User: The target is a DUF6314 domain-containing protein from Bordetella, possibly just one domain of it: MMNPSADPQARSRQAEGGWSAPNVLGRLSGAWTFERGISNQANMTGRARFLPGQGDHLRYEESGTLILPTGQAIQAHRSYLYFALENGFSVWFDEPEPRLFHEVRLAAAGDVLRGAATHPCGRDQYDTVYEFRPDGSFLIRHDVKGPRKDYVSVTVFRRDESPSAPGDLSPDGFGQPSA
The starting design is a 76-residue minibinder: MKSPEDEAVERLEAAKNDPEKFAAALAEFLALLSPDVPATPEGMAKIKVYQDKNDPNVIYIQLPDGIKYKVRFYLQ

This is the structural model for those sequences.
């Protein structure tokens, strides 16, 4: 039985089943591309990664290009920490003292895994939906309402395809600076 | 009636020849798009704008939740 090589099961789990609350963080690990639409005002495209952190959390990092309504392009960067919960996950701001952003409880809805959270910020209310789809993609929608805000943000994430060996999207430069 | 977003875009266009005014207008626009920045004078006061030490044509905008934007200007 010489089929298994180093870390063979991460990709097998992704191929064998759909999303479930116990496996969501394991399946999130790795590289993603995304497109984000913010009402009819702005668009962003970019890349995201869920990287193993110290302990049993994932560090989410995104970067990309935000296109302003004027047509100008600016670079944007953001990070978060994702922690497993018994039936979902929590998302935290990646600061020296992490602060809770929101907690998401996940439930099956047919073949889709869905979760929702509400986050108050002053007089604004942010209603968030996570939807994990059978094709391996997922979506995050924010509905934002407040005295001076009324917009919708939708981000669709797709697995970043890599035809190379298992180390292609791996942190070769992450753990070994010289290549 | 103009939306707050349309007004912010007009301020961006009006300020494109003044890097400091443009950075301020852009910070207001980005605050409207940020899910955890209140659109109030108190929230706006927490946004930091600073220049790259080595490239005067580059500005950074930092929102309270740690988000950073990198903006490159063409002044000439």
């Amino acid at each position: 039985m010489m089929n298994p090589s180093a870390d063979p099961q991460a990709r097998s789990r992704q191929a064998e089943g759909g999303w479930s609350a116990p496996n969501v963080l394991g399946r999130l690990s790795g590289a993603w591309t995304f497109e984000r639409g913010i009402s009819n005002q702005a668009n962003m495209t970019g890349r995201a990664r869920f990287l193993p952190g110290q302990g049993d959390h994932l560090r989410y990092e995104e970067s990309g290009t935000l296109i302003l309504p004027t047509g100008q392009a600016i670079q944007a960067h953001r990070s978060y920490l994702y922690f497993a919960l018994e039936n979902g996950f929590s998302v935290w701001f990646d600061e020296p003292e992490p602060r809770l952003f929101h907690e998401v409880r996940l439930a099956a809805a047919g073949d889709v895994l869905r979760g929702a959270a509400t986050h108050p910020c002053g007089r604004d209310q942010y209603d968030t939906v996570y939807e994990f789809r059978p094709d391996g993609s997922f979506l995050i929608r924010h509905d934002v309402k407040g005295p001076r805000k009324d917009y919708v943000s939708v981000t669709v994430f797709r697995r970043d395809e890599s035809p190379s060996a298992p180390g292609d999207l791996s942190p070769d430069g992450f753990g070994q600076p010289s290549a | 009636m103009k939306s707050p977003e349309d007004e912010a875009v007009e301020r961006l266009e009006a300020a494109k020849n003044d890097p400091e005014k443009f950075a301020a207008a852009l910070a207001e626009f980005l605050a409207l798009l940020s899910p955890d920045v209140p659109a109030t004078p108190e929230g706006m006061a927490k946004i930091k704008v600073y220049q790259d030490k080595n490239d005067p044509n580059v500005i950074y905008i930092q929102l309270p939740d740690g988000i950073k934007y990198k903006v490159r200007f063409y002044l000439q």
How does it sit?

Model: Binder strand 3 pairs with the target's Q75 and H77, while F29, L30 and Y69 cover a hydrophobic patch of target L66, L68 and I74. Binder residues 31 to 39, the end of helix 2 and the following loop, reach the target's Y126, K149 and Y151. All structures and binding changes here come from computer predictions, not measurements.

User: What do the binder mutations D6->N, F29->Q and K70->R do?

Model: Predicted binding is essentially unchanged, so the parent sequence stays. In helix 2, Q29 still touches target L68 but loses P69. R70 keeps the strand pairing and reaches target F174, possibly compensating, while N6 makes no lasting contact.

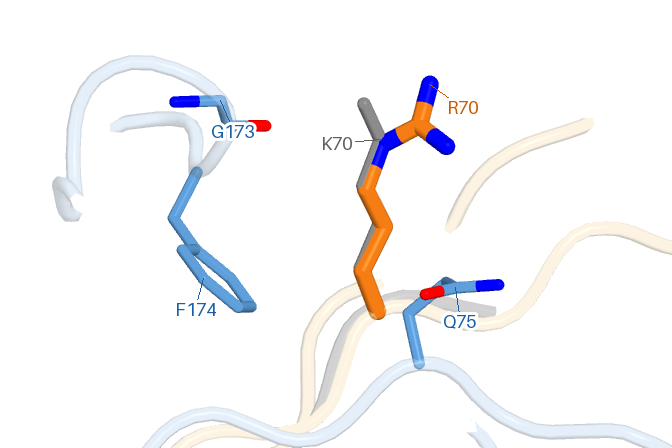
K70->R near target Q75 and F174, with old side chains gray, new ones orange and target residues blue. The close-ups each come from a single predicted structure, whose polar contacts are dashed; some don't hold up in repeat predictions, and the text doesn't count them.

User: What about P38->I, Y69->L and K70->R?

Model: This mutant is predicted to impair binding. I38 meets target C121 as proline does, and R70 again reaches F174. The likelier problem is the smaller L69, which keeps target A76 but loses L66 and I74. The neighboring backbone hydrogen bond to target H77 also disappears.

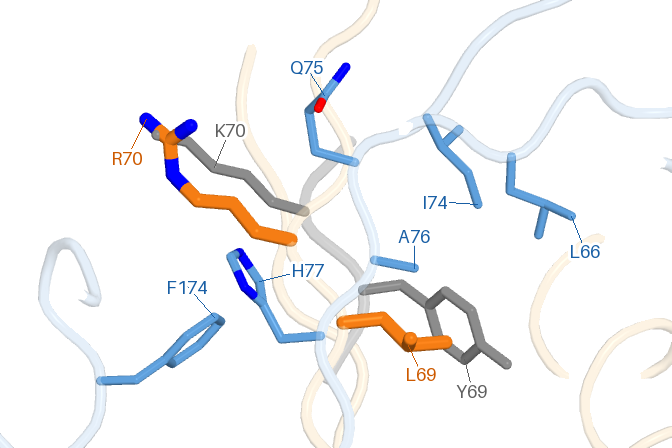
K70->R and Y69->L near target L66, I74 and F174.

User: And L30->F, I67->L and Y69->F?

Model: Predicted binding is weaker. F30 spreads across target L66, L68 and I74, and L67 still rests on R78, but F69 loses target L66. The two rings may compete for that patch, though no mutation is tested alone.

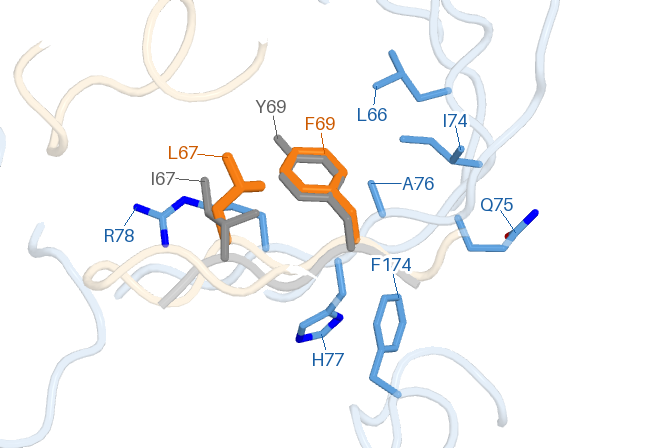
Y69->F and I67->L near target L66, I74 and R78.

User: How do F29->M, L30->V and A31->Y fare in helix 2?

Model: They are predicted to destabilize the complex severely, and no reliable placement emerges. In the parent sequence, F29 and L30 cover the hydrophobic patch and A31's backbone bonds to target K149. Reshaping all three may spoil the helix's fit.

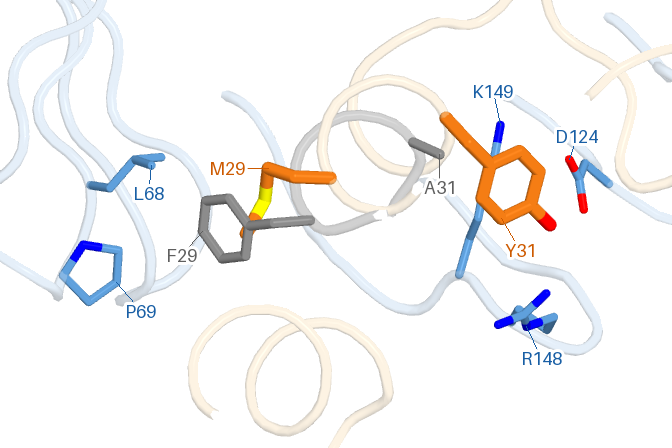
F29->M and A31->Y near target L68, P69 and K149.

User: What happens with P38->D, D65->K and K68->Q?

Model: Predicted binding is about the same, and none is kept. Loop residue K65 forms a salt bridge with target E95 but sits near the like-charged R99. D38 gives up target C121, and Q68 preserves the strand pairing. Gains and losses may cancel.

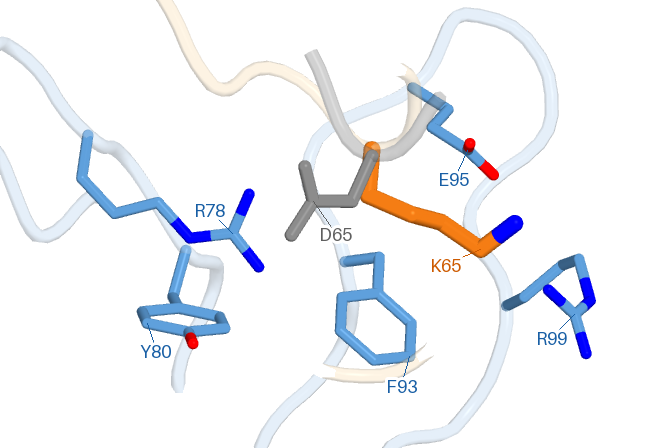
D65->K near target F93, E95 and R99.

User: What about P35->E, A39->M and K68->L?

Model: These are predicted to improve binding, and the mutant becomes the parent sequence. Where proline rests on target Y126, E35 forms a salt bridge with R78 and hydrogen bonds with Y80 and H142, partners well suited to a carboxylate. The longer M39 lies along target R148 and K149, and the binder's L68 adds contact with F174. Any of the three could contribute.

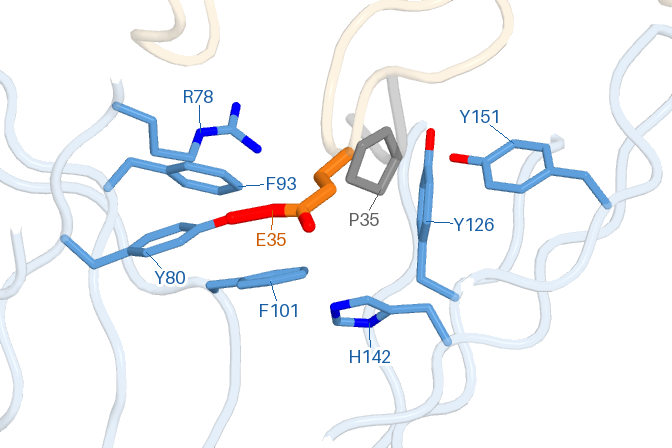
P35->E near target R78, Y80 and H142.

User: And L12->Q, L33->A and K70->P?

Model: Predicted binding is much weaker, with no dependable arrangement of the two chains. Proline lacks the backbone NH used in strand pairing, so it may break K70's link to target Q75. The other mutations remove leucines that touch target T70 and I38.

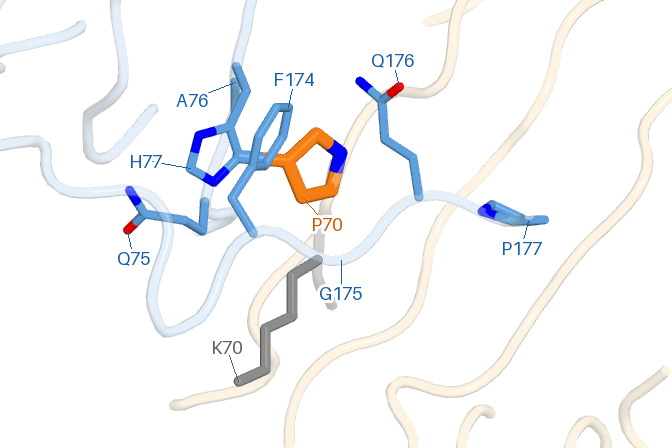
K70->P near target Q75, H77 and F174.

User: What do E5->Y, E35->K and D65->E do?

Model: They are predicted to impair binding greatly. The binder shifts position, and none of the three holds a contact. Lysine at 35 would face target R78 with the same charge, a plausible cause, though E5's contact with Q41 and D65's salt bridge with R78 vanish too.

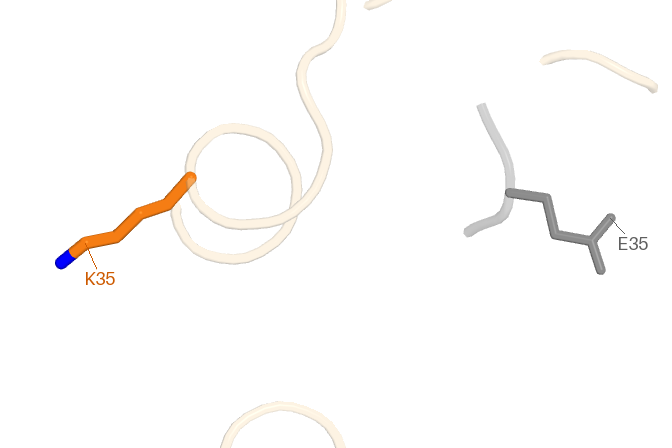
E35->K with the parent sequence's structure overlaid on the mutant, and no target residues drawn.

User: How about E5->G, L68->R and Y69->H?

Model: The mutant is predicted to destabilize the complex. The smaller, more polar H69 only grazes the strand where tyrosine nestles against target I74 and A76. R68 keeps its backbone bond but loses target F174, and G5 hardly reaches Q41. Reduced packing probably matters.

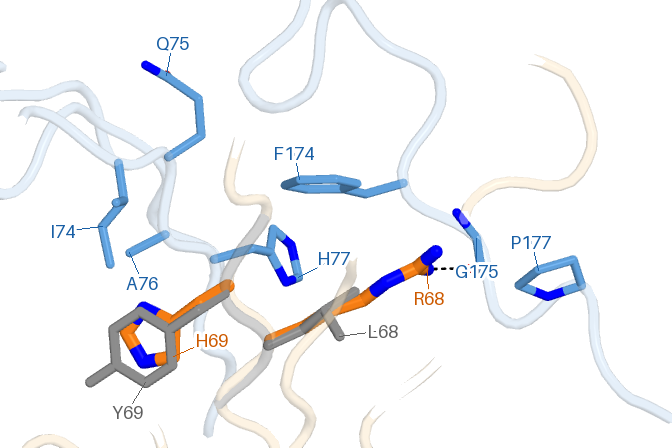
L68->R and Y69->H near target I74, A76 and F174.

User: And L32->A with D36->R?

Model: Predicted binding is far weaker, and the binder sits differently. D36 pairs with target R99 and hydrogen bonds to H119, so an arginine there may be repelled or crowded. L32 only brushes the target, although shortening it could affect the binder's own packing.

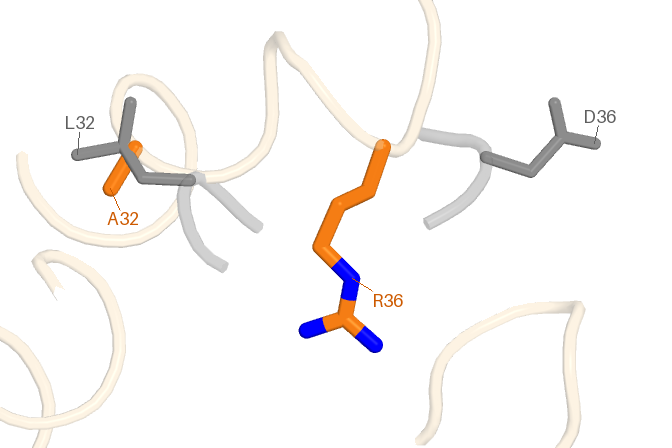
D36->R and L32->A with the parent sequence's structure overlaid on the mutant, and no target residues drawn.

User: What follows from D36->Q, D65->P and Y69->S?

Model: They are predicted to impair binding severely, leaving the binder's position uncertain. The mutant removes the acids paired with target R99 and R78, along with the ring covering L66 and I74. Their separate effects cannot be told apart.

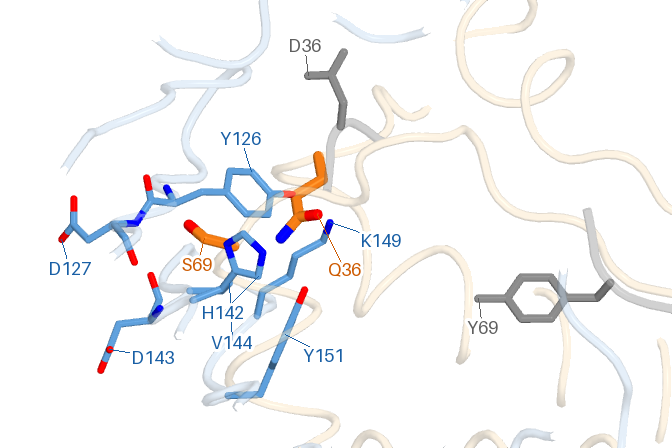
D36->Q and Y69->S overlaid on the parent sequence's pose, near target Y126, H142 and Y151.

User: What about E5->I, F22->Y and D65->N?

Model: Predicted binding is stronger, making this the parent sequence. In helix 1, I5 keeps contact with target Q41 and removes an acid from beside D150, perhaps easing repulsion despite a lost hydrogen bond. Y22's hydroxyl bonds to target Q72. N65 trades the R78 salt bridge for contact with target F93, so that bridge appears dispensable.

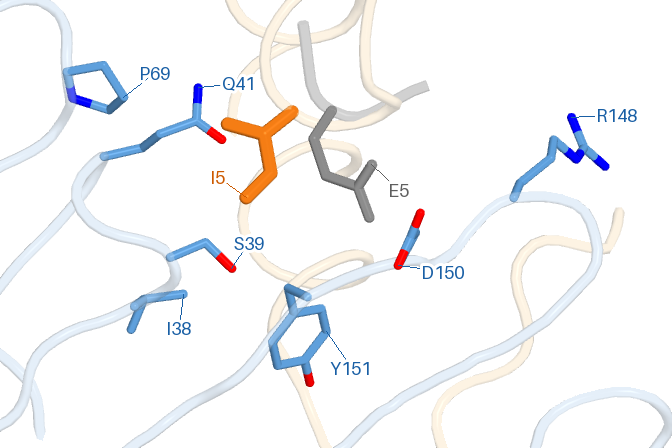
E5->I near target Q41, D150 and Y151.

User: And L32->M, E35->L and L68->G?

Model: Predicted binding hardly changes, so the parent sequence stays. L35 loses the salt bridge but fits against target F101, Y126 and H142, suggesting that this aromatic pocket also accepts a hydrophobic group. G68 loses target F174 yet maintains the strand pairing, and M32 remains peripheral.

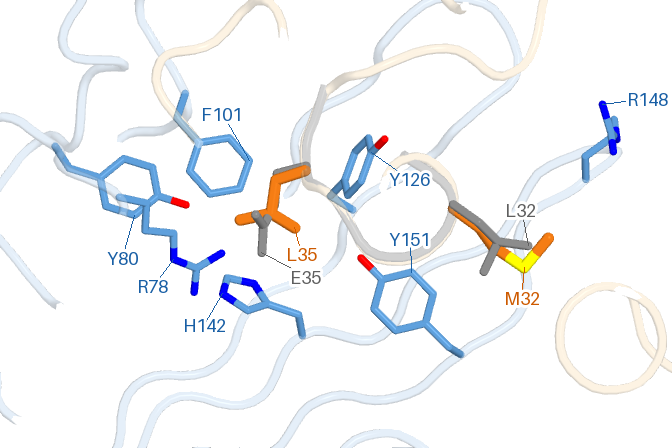
E35->L and L32->M near target F101, Y126 and R148.

User: How do S3->G, D36->E and V71->E fare?

Model: They are predicted to destabilize the complex. E36 keeps the charge but, perhaps because it is longer, loses target R99, H119 and Y126, retaining F93. In strand 3, E71 exchanges hydrophobic contact with target I74 for a hydrogen bond to Q72. G3 gives up only a faint touch on target Q41.

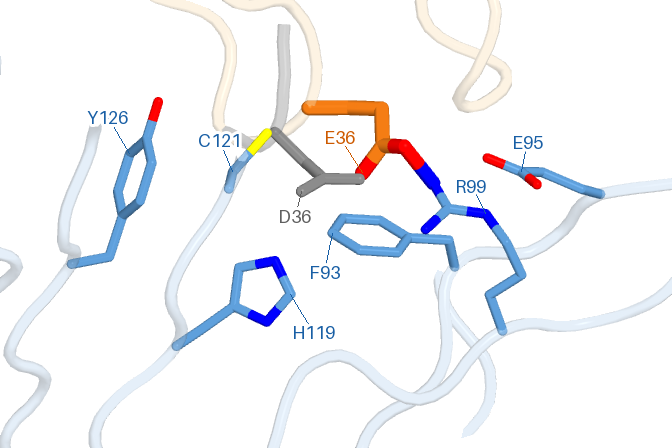
D36->E near target F93, R99 and H119.

User: What about D6->E, L68->K and Y74->P?

Model: This mutant is predicted to improve binding and becomes the parent sequence. The mutated residues' contacts do not explain why: E6 loses a hydrogen bond to target Q41, K68 meets H77 and F174 as leucine does, and P74 stays off the interface. Binder L26 and L30 regain the hydrophobic patch, so the effect may be indirect.

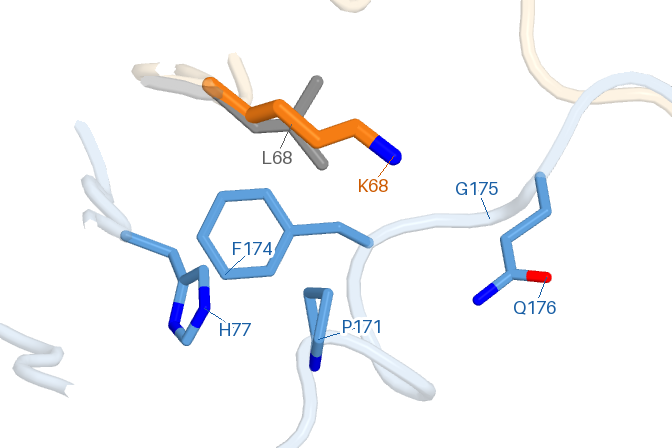
L68->K near target H77 and F174.

User: And E28->Q, Y50->F and Y60->V?

Model: Predicted binding is weaker. Neutral Q28 loses the salt bridge to target R148. In strands 1 and 2, F50 loses target P177, and V60 loses F174 and a hydrogen bond to the G175 backbone. These outlying contacts seem to matter collectively.

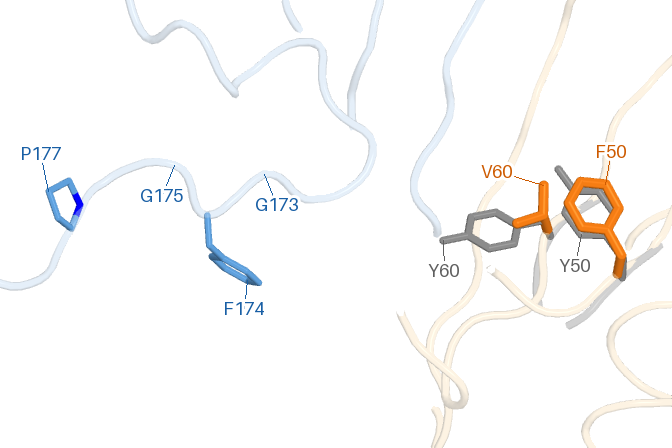
Y60->V and Y50->F near target F174, G175 and P177.

User: What do D36->G and I67->A do?

Model: They are predicted to stabilize the complex, and both are kept. G36 gives up the salt bridge but bonds to target R99 and Y126 through its backbone, while A67 still touches R78. Glycine's flexibility may help the loop settle, as neighboring E35 regains target F93, though A67 could also contribute.

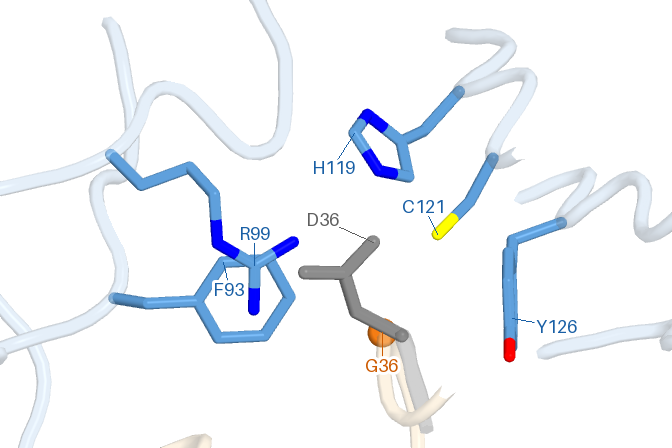
D36->G near target R99, H119 and Y126.

User: Which design is best overall?

Model: That last mutant, with much stronger predicted binding than the start and a confidently modelled interface: MKSPIEEAVERLEAAKNDPEKYAAALAEFLALLSEGVPMTPEGMAKIKVYQDKNDPNVIYIQLPNGAKYKVRFPLQ

It carries E5->I, D6->E, F22->Y, P35->E, D36->G, A39->M, D65->N, I67->A and Y74->P, with position 68 back at lysine.

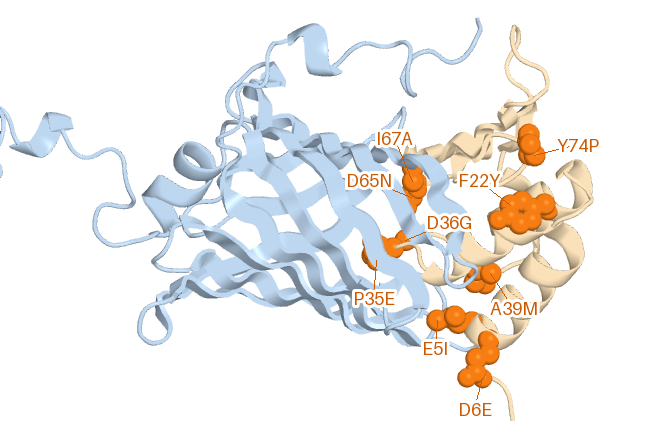
The final complex, with the target pale blue, the binder pale orange and side chains that differ from the start as orange spheres.

User: What does this target want from a binder?

Model: The predictions favor an intact strand at binder positions 68 to 70, paired with target H77 and Q75. Position 68 accepts varied side chains, but every mutant replacing Y69 has weaker predicted binding. Hydrophobic L26, F29, L30 and V71 join Y69 around target L66, L68 and I74, with L33 against I38.

In the loop, they favor glutamate at 35 near target R78, with leucine tolerated, glycine at 36, and methionine at 39 along target R148 and K149. At the edges, they support keeping E28 opposite target R148, and Y50 and Y60 against P177 and F174.

They argue against positive charge at 35 or 36, longer side chains at 36, proline at 70 and acid at 71. Because mutations always come in groups here, each of these preferences is an inference.